# Antibody Fv substitutions against a Helicobacter dihydroneopterin aldolase/epimerase domain-containing protein

Target sequence: MQSLTLIIENFELEAIIGILDFERKIPQKILLEGVFTYDYHDKDFIDYIRVKNLIKELLETKQYGLIEEALLDIIKHLKQNFNPITSISLTLKKPQITNDCIVGVKVNKTF

Starting Fv, numbered sequentially along each chain: VH: QVQLQESGPGLVKPSETLSLTCSVSGGFLSFPQLTWIRQPPGKGLEWVGYILDGRITNYNPSLKSRITISVAPSKNHFSLELTSMTAADTAVYYCARDQQKKNKFSVYWGQGTLVTVSS VL: DIVMTQSPVSLPVTPGEPASISCNSSQSLVNPFGINLVDWYLQKPGQSPKLMIYLASYRAFGVPDRFSGSGSGTDFTLKISRVEAEDVGVYYCMQSLQRPRTFGPGTRVDIK

In silico complex, binder last:
């Protein structure tokens, strides 16, 4: 049994996210970064396309409010769909909300 | 499709508490903005307040000591309680919920329920 | 509270002709992100209000493209390029910049 890590960087999406009035009404660009540690055992692998598609579907359909709640819900669904995952570090950033930096929230979860 | 329906008493005595429920069905949103609006007979619209994500409340300051808006644990309905009712509170009460559909925003309203404050 | 005013109070219209409704606010409705926080609602006779325009200029889902919104700061306009009989009712603007959210007094559009 070997612990391996899947890395996703600069994953761009548009989504409804945030609690400000205009954030509920028009989509904004978001950036995701994720690190997914898993147990590698014969024939057990993590398909990064399926990981990306699940994250994308959740963000496009759920219309989350707080970034923190979005990350926790996404992590829950990822563990449910990818049992070999032992830890997730997931970051969501809103690059368009400021003009001088990129701000976001990171959640780390171990299973 | 999102559908909303208000329910509650049509007649309330002065000084009593109004309790209204809005049933919400149709499209699913994780974190909807759920709003109460009222319209006195023959008059314009007045915002009462909303609850976002089932926890973040914003109330009309002129009413805020009298308002409670809450979401049921099942997230299939939400409520308005308005204490110390007076004749000035007689109105049609509407519930509303936001939704994104095909990348366009909308707000869906219930049909409204008339609440009369009378002795 | 931000006071919203509308003109005209009543607007008789002929089907097929354009219509224009004004909304003015007691202070700028531009948020720190440069967005005008004004929505327009139509309340048809005997019905609940329906969102027509949001954030000054976006058409809500299902709203025909004969409806348009414009303006910035304190002055906003809703236009109907060719009025239809189904467009009759009371039009309200609403600001969502500050709590409480406040509505204009309404503009009644009727077929003359």
């Amino acid at each position: 049994m070997q612990s391996l890590t899947l890395i996703i960087e600069n994953f761009e999406l548009e989504a409804i996210i945030g609690i400000l009035d205009f954030e509920r009404k028009i989509p904004q660009k978001i950036l995701l970064e994720g690190v997914f540690t898993y147990d590698y055992h014969d024939k057990d692998f993590i398909d990064y396309i399926r990981v990306k598609n699940l994250i994308k579907e959740l963000l496009e359909t759920k219309q989350y409010g707080l970034i923190e709640e979005a990350l926790l819900d996404i992590i829950k669904h990822l563990k449910q769909n990818f049992n070999p995952i032992t830890s997730i570090s997931l970051t969501l950033k809103k690059p368009q909300i400021t003009n001088d930096c990129i701000v976001g929230v990171k959640v780390n979860k171990t299973f | 499709q999102v559908q909303l329906q208000e329910s509650g008493p049509g007649l309330v005595k002065p000084s009593e508490t109004l309790s209204l429920t809005c049933s919400v069905s149709g499209g699913f949103l994780s974190f909807p903005q759920l709003t109460w609006i009222r319209q006195p007979p023959g008059k314009g619209l007045e915002w009462v307040g909303y609850i976002l994500d089932g926890r973040i409340t914003n109330y009309n300051p002129s009413l805020k000591s009298r308002i409670t808006i809450s979401v049921a644990p099942s997230k299939n309905h939400f409520s308005l309680e308005l204490t110390s009712m007076t004749a000035a509170d007689t109105a049609v009460y509407y519930c509303a919920r936001d939704q994104q559909k095909k990348n366009k925003f909308s707000v869906y309203w219930g049909q409204g329920t008339l609440v009369t404050v009378s002795s | 509270d931000i006071v919203m005013t509308q003109s005209p109070v009543s607007l008789p219209v002929t089907p097929g002709e354009p219509a224009s409704i004004s909304c003015n606010s007691s202070q700028s409705l531009v948020n720190p992100f440069g967005i005008n926080l004004v929505d327009w609602y139509l309340q048809k006779p005997g019905q609940s209000p329906k969102l027509m325009i949001y954030l000054a200029s976006y058409r809500a889902f299902g709203v025909p493209d004969r409806f348009s919104g414009s303006g910035s700061g304190t002055d906003f306009t809703l236009k109907i390029s060719r009025v239809e009989a189904e467009d009759v009712g009371v039009y309200y603007c609403m600001q969502s910049l500050q709590r409480p959210r406040t509505f204009g007094p309404g503009t009644r559009v009727d077929i003359k």

All structures and binding outcomes here were predicted by computation, and none was measured.

## Heavy S30I, F31W and Q100E

Weaker binding was computed for this mutant. Heavy I30 only grazed target K62, which the serine had rested against. Heavy E100 gave up the glutamine's hydrogen bond to the target K25 backbone and bonded to target Q63, while heavy W31 added a backbone hydrogen bond to target R24. The new bonds brought no net benefit, and no single substitution could be blamed. The starting design remained the parent sequence.

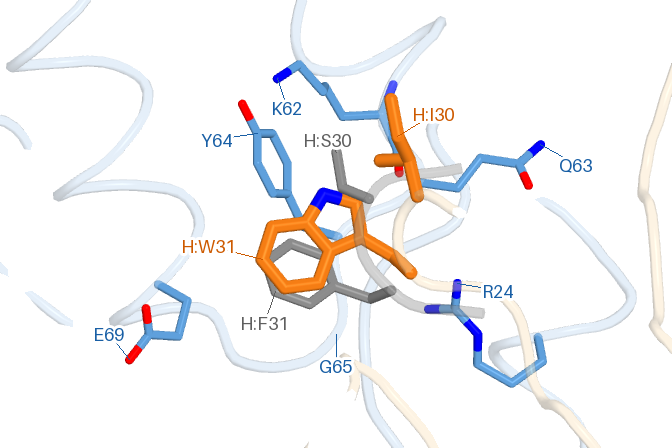
Heavy F31W and S30I near target R24, K62, Q63 and Y64, with old side chains gray, new ones orange and target residues blue. Throughout, dashed lines are the polar contacts of just the one model drawn; only those that persist from model to model count as bonds in the text.

## Heavy R55H and Q99D, light I35Y

This mutant was predicted to outperform the parent sequence. In CDR-L1, light Y35 kept the isoleucine's contact with target F22 and also reached target I26, plausibly covering more nonpolar surface. Heavy D99 hydrogen-bonded to target Q63, where the glutamine had made no lasting contact, while heavy H55 stayed peripheral. All three substitutions were carried forward, with their separate contributions unresolved.

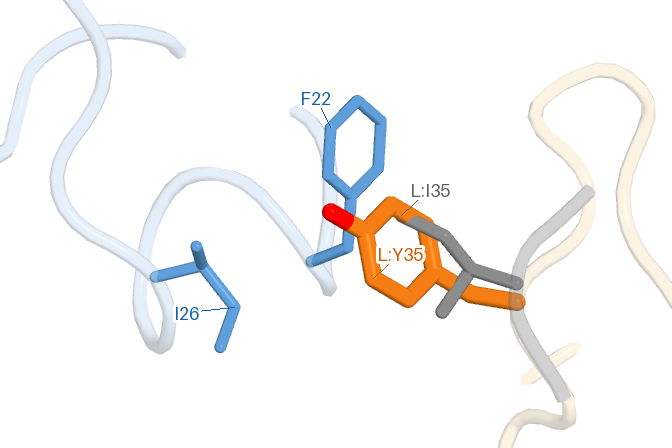
Light I35Y beside target F22 and I26.

## Light Y54V

Light Y54V likely made a far poorer binder, and the tyrosine was kept. This framework position touched target K25 before and after, so its own contacts did not explain so large a loss. An aromatic ring may support the lysine's long chain better than valine can. Heavy-chain contacts with target R24, G65 and D73 also disappeared, suggesting a wider shift.

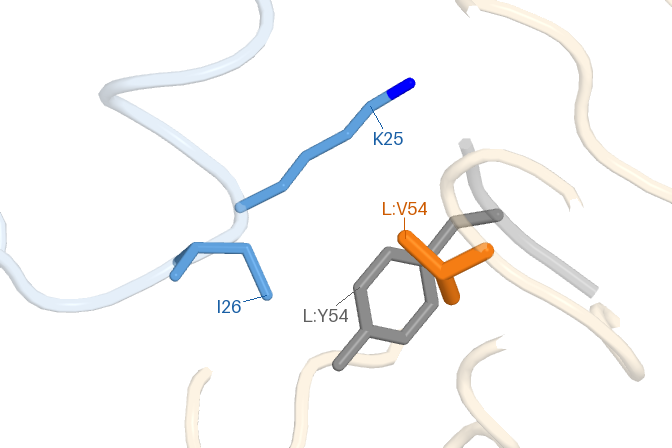
Light Y54V beside target K25 and I26.

## Light Y35I

The predicted result of this reversion was poorer binding. Light I35 still met target F22 but no longer reached target I26, and heavy D53 sat close to the like-charged target E69. Tested alone, the change indicated that tyrosine had contributed to the earlier gain, perhaps through its broader surface. Light Y35 stayed.

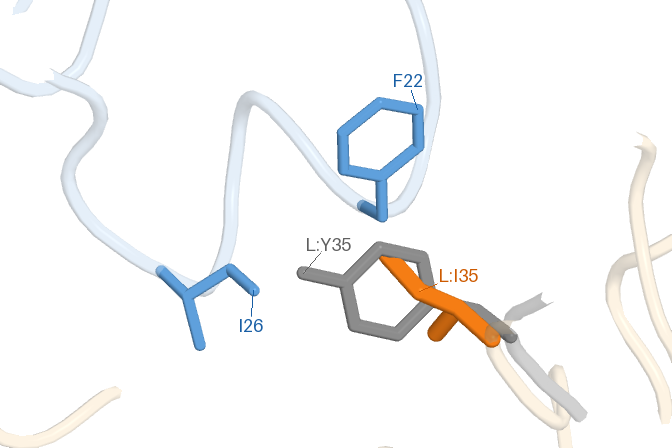
Light Y35I beside target F22 and I26.

## Heavy F31I and N103H, light D39G

Much weaker binding was computed, and the mutant was dropped. It could not be placed reliably on the target, so its contacts were unknown. In the parent sequence, heavy F31 lay against target K62, Y64 and D73, heavy N103 brushed target P27, and light D39 formed a salt bridge with target K25. Losing the ring or the charge pair could have been costly, but neither was tested alone.

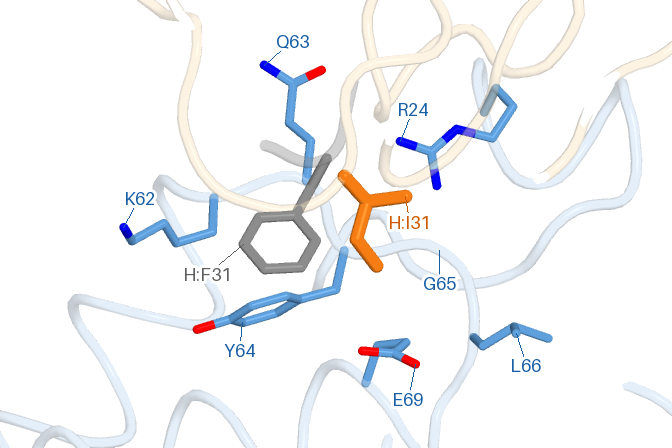
Heavy F31I, overlaid on the parent sequence's pose, near target K62, Q63 and Y64.

## Heavy H55G and light S96G

The double mutant fared worse than the parent sequence in prediction and was set aside. Light S96 in CDR-L3 lost its hydrogen bond to target D21, and heavy position 55 lost its faint contact with target L66 and E69. Removing a hydroxyl from beside a carboxylate was one plausible cost; added loop flexibility from the glycines was another.

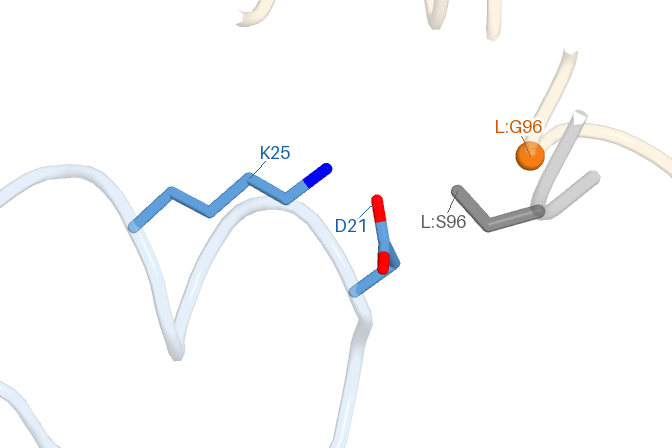
Light S96G near target D21 and K25.

## Heavy Q100V

Heavy Q100V likely gave a better binder, and it joined the parent sequence. In CDR-H3, the glutamine had touched target I16 and Q63 and hydrogen-bonded to the target K25 backbone. Valine kept only the I16 contact. A compact nonpolar group may suit that isoleucine better than a flexible amide, which must shed water to be buried.

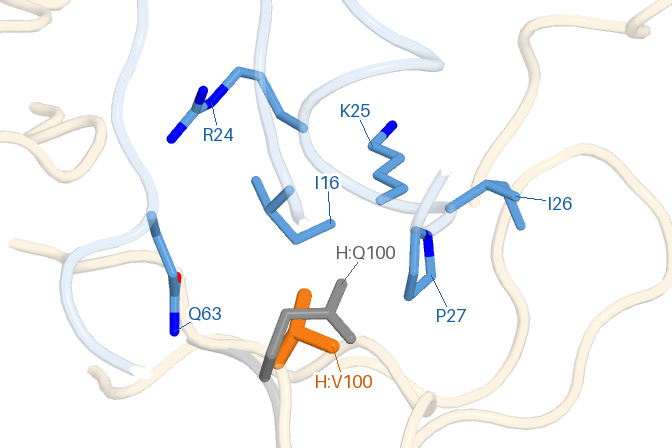
Heavy Q100V among target I16, K25, P27 and Q63.

## Heavy F105P

Predicted binding was essentially unaffected, so the phenylalanine stayed. Proline took over the contact with target K25, suggesting that this CDR-H3 position did not need an aromatic ring. Elsewhere, heavy H55 gained a hydrogen bond to target E69 and light Y58 left target I26.

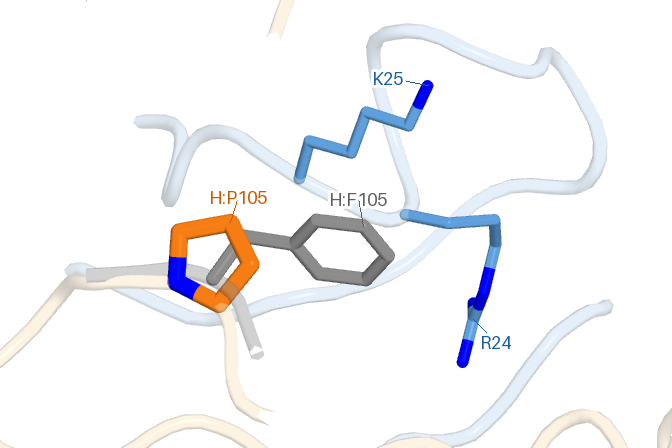
Heavy F105P beside target R24 and K25.

## Heavy F31M and D53N

Weaker binding was computed for this pair, which was not kept. Heavy M31 retained target Y64 but lost the ring's contacts with target K62 and D73. In CDR-H2, heavy D53 had hydrogen-bonded to the backbone of target G65 and L66, whereas the asparagine bonded to target E69. Either change could have loosened the hold on this target loop.

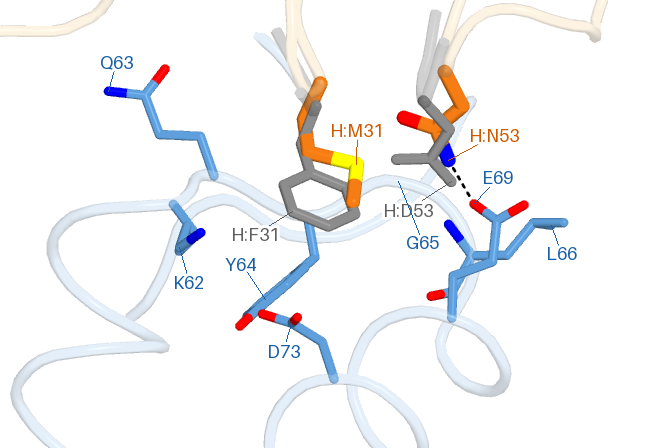
Heavy F31M and D53N near target K62, Y64, G65, L66, E69 and D73.

## Heavy F105V

This mutant was predicted to perform on par with the parent sequence, which was retained. Valine, like proline, preserved the contact with target K25. A modest nonpolar surface again appeared sufficient here.

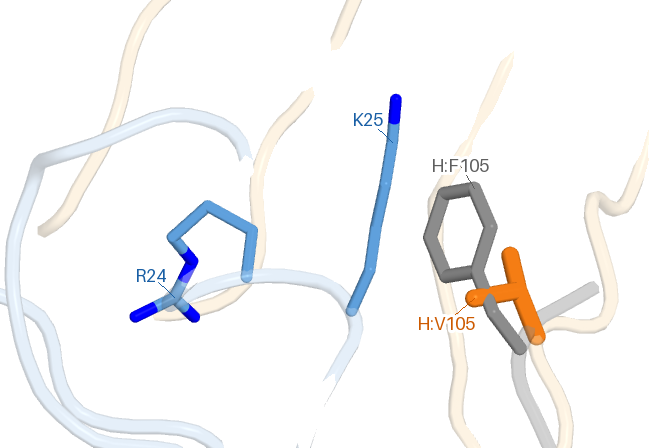
Heavy F105V beside target R24 and K25.

## Heavy L52T

Heavy L52T likely produced a poorer binder, and leucine was kept. In CDR-H2, the leucine had nestled against target I19 and R24, while threonine only skimmed I19. The shorter, more polar side chain probably left this greasy spot underfilled.

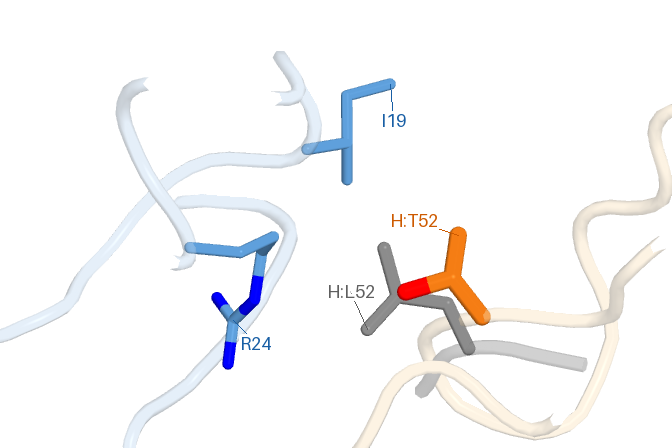
Heavy L52T beside target I19 and R24.

## Heavy I56K and F105D, light L37R

The prediction was far poorer binding, and the mutant was discarded. No trustworthy bound arrangement emerged. Previously, heavy I56 had leaned on target L66, heavy F105 had met target K25, and light L37 had lightly touched target D21. Each became charged, and the cost of burying charge may have outweighed any attraction to K25 or D21, though the three effects could not be separated.

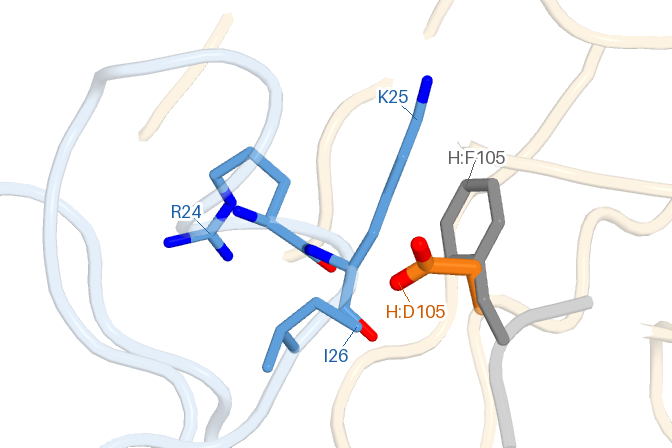
Heavy F105D, overlaid on the parent sequence's pose, near target R24, K25 and I26.

## Heavy D99Q and F105V, light Y58W

Computed binding was about the same, and the parent sequence stood. Heavy Q99 lost the aspartate's hydrogen bond to target Q63, while heavy V105 and light W58 maintained the contacts with target K25 and I26, respectively. The hydrogen bond thus seemed dispensable, although the tryptophan could have offset its loss.

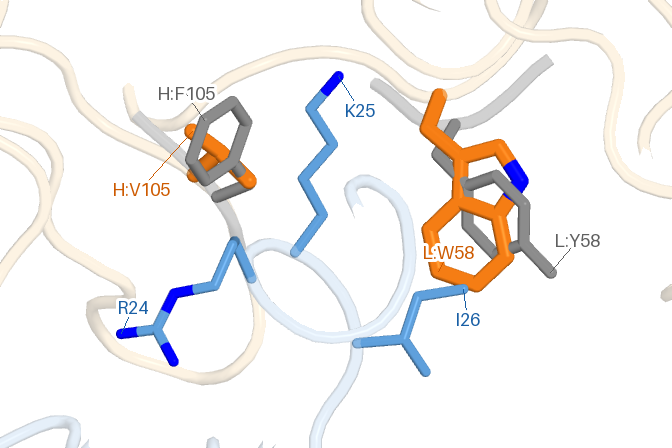
Heavy F105V and light Y58W near target R24, K25 and I26.

## Heavy L29I and F31Y

This mutant was predicted to beat the parent sequence, and both CDR-H1 substitutions were adopted. Heavy Y31 kept the ring's contacts with target K62, Y64 and D73 and added a hydrogen bond to D73. Heavy position 29 had no stable contact either way. Nearby, heavy F28 and P32 gained contacts with target T61 and Q63, although light Y35 left target I26. The new hydroxyl was the likelier cause, but I29 might have helped by reshaping the loop.

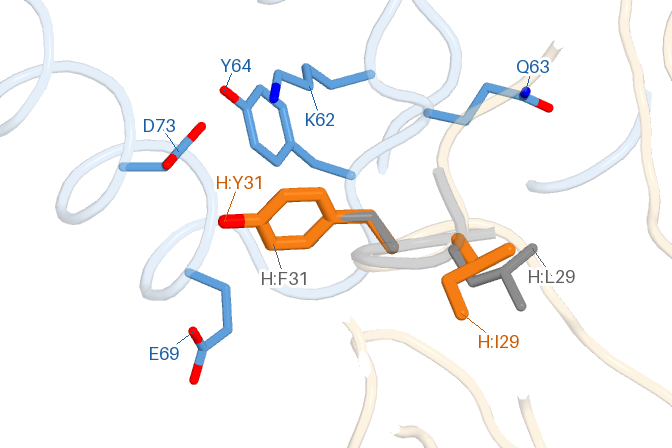
Heavy F31Y and L29I near target K62, Y64 and D73.

## Heavy F28P and F105Y

This pair was likely on par with the parent sequence and was not adopted. Heavy P28 lost the phenylalanine's contacts with target T61 and K62, while heavy Y105 still touched target K25. Unless the substitutions offset each other, the contacts at position 28 counted for little.

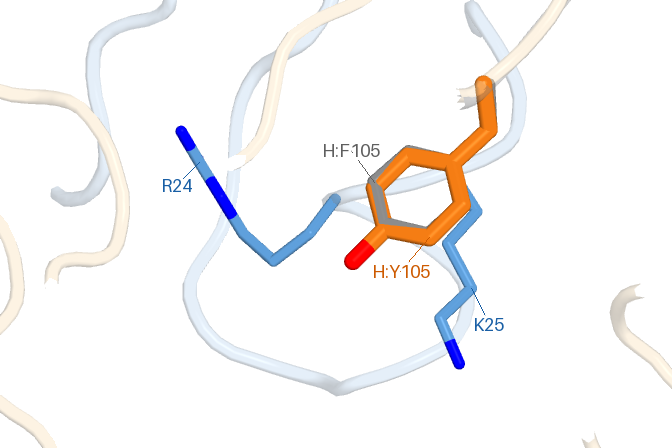
Heavy F105Y beside target R24 and K25.

## The resulting design

The best design carried heavy L29I, F31Y, R55H, Q99D and Q100V with light I35Y. It was predicted to bind far better than the starting Fv, through a confidently modelled interface.

Final sequence: VH: QVQLQESGPGLVKPSETLSLTCSVSGGFISYPQLTWIRQPPGKGLEWVGYILDGHITNYNPSLKSRITISVAPSKNHFSLELTSMTAADTAVYYCARDDVKKNKFSVYWGQGTLVTVSS VL: DIVMTQSPVSLPVTPGEPASISCNSSQSLVNPFGYNLVDWYLQKPGQSPKLMIYLASYRAFGVPDRFSGSGSGTDFTLKISRVEAEDVGVYYCMQSLQRPRTFGPGTRVDIK

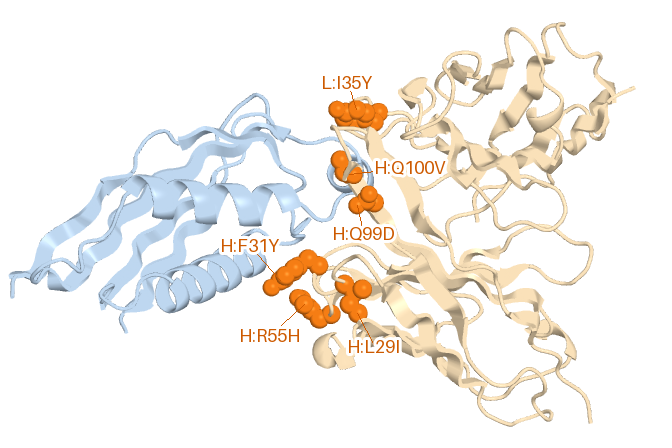
The final complex, with the target pale blue, the binder pale orange and side chains that differ from the start as orange spheres.

## What this target wants from a binder

Single substitutions gave the clearest guidance. The predictions favored tyrosine at light 54 against target K25, tyrosine at light 35 beside target F22, leucine at heavy 52 against target I19 and R24, and a small nonpolar residue at heavy 100 beside target I16. Heavy 105 accepted phenylalanine, proline or valine.

Combined substitutions suggested keeping tyrosine at heavy 31 for target Y64 and D73, aspartate at heavy 53 for the target G65 and L66 backbone, aspartate at light 39 for target K25, and serine at light 96 for target D21. Light F33 and L55 against the target's nonpolar patch around F22, and the salt bridge from light R101 to target D21, were part of the modelled interface but were never varied.

The predictions disfavored shrinking light Y54, light Y35 or heavy L52, and charging several nonpolar positions at once. Extra hydrogen bonds alone did not ensure better predicted binding.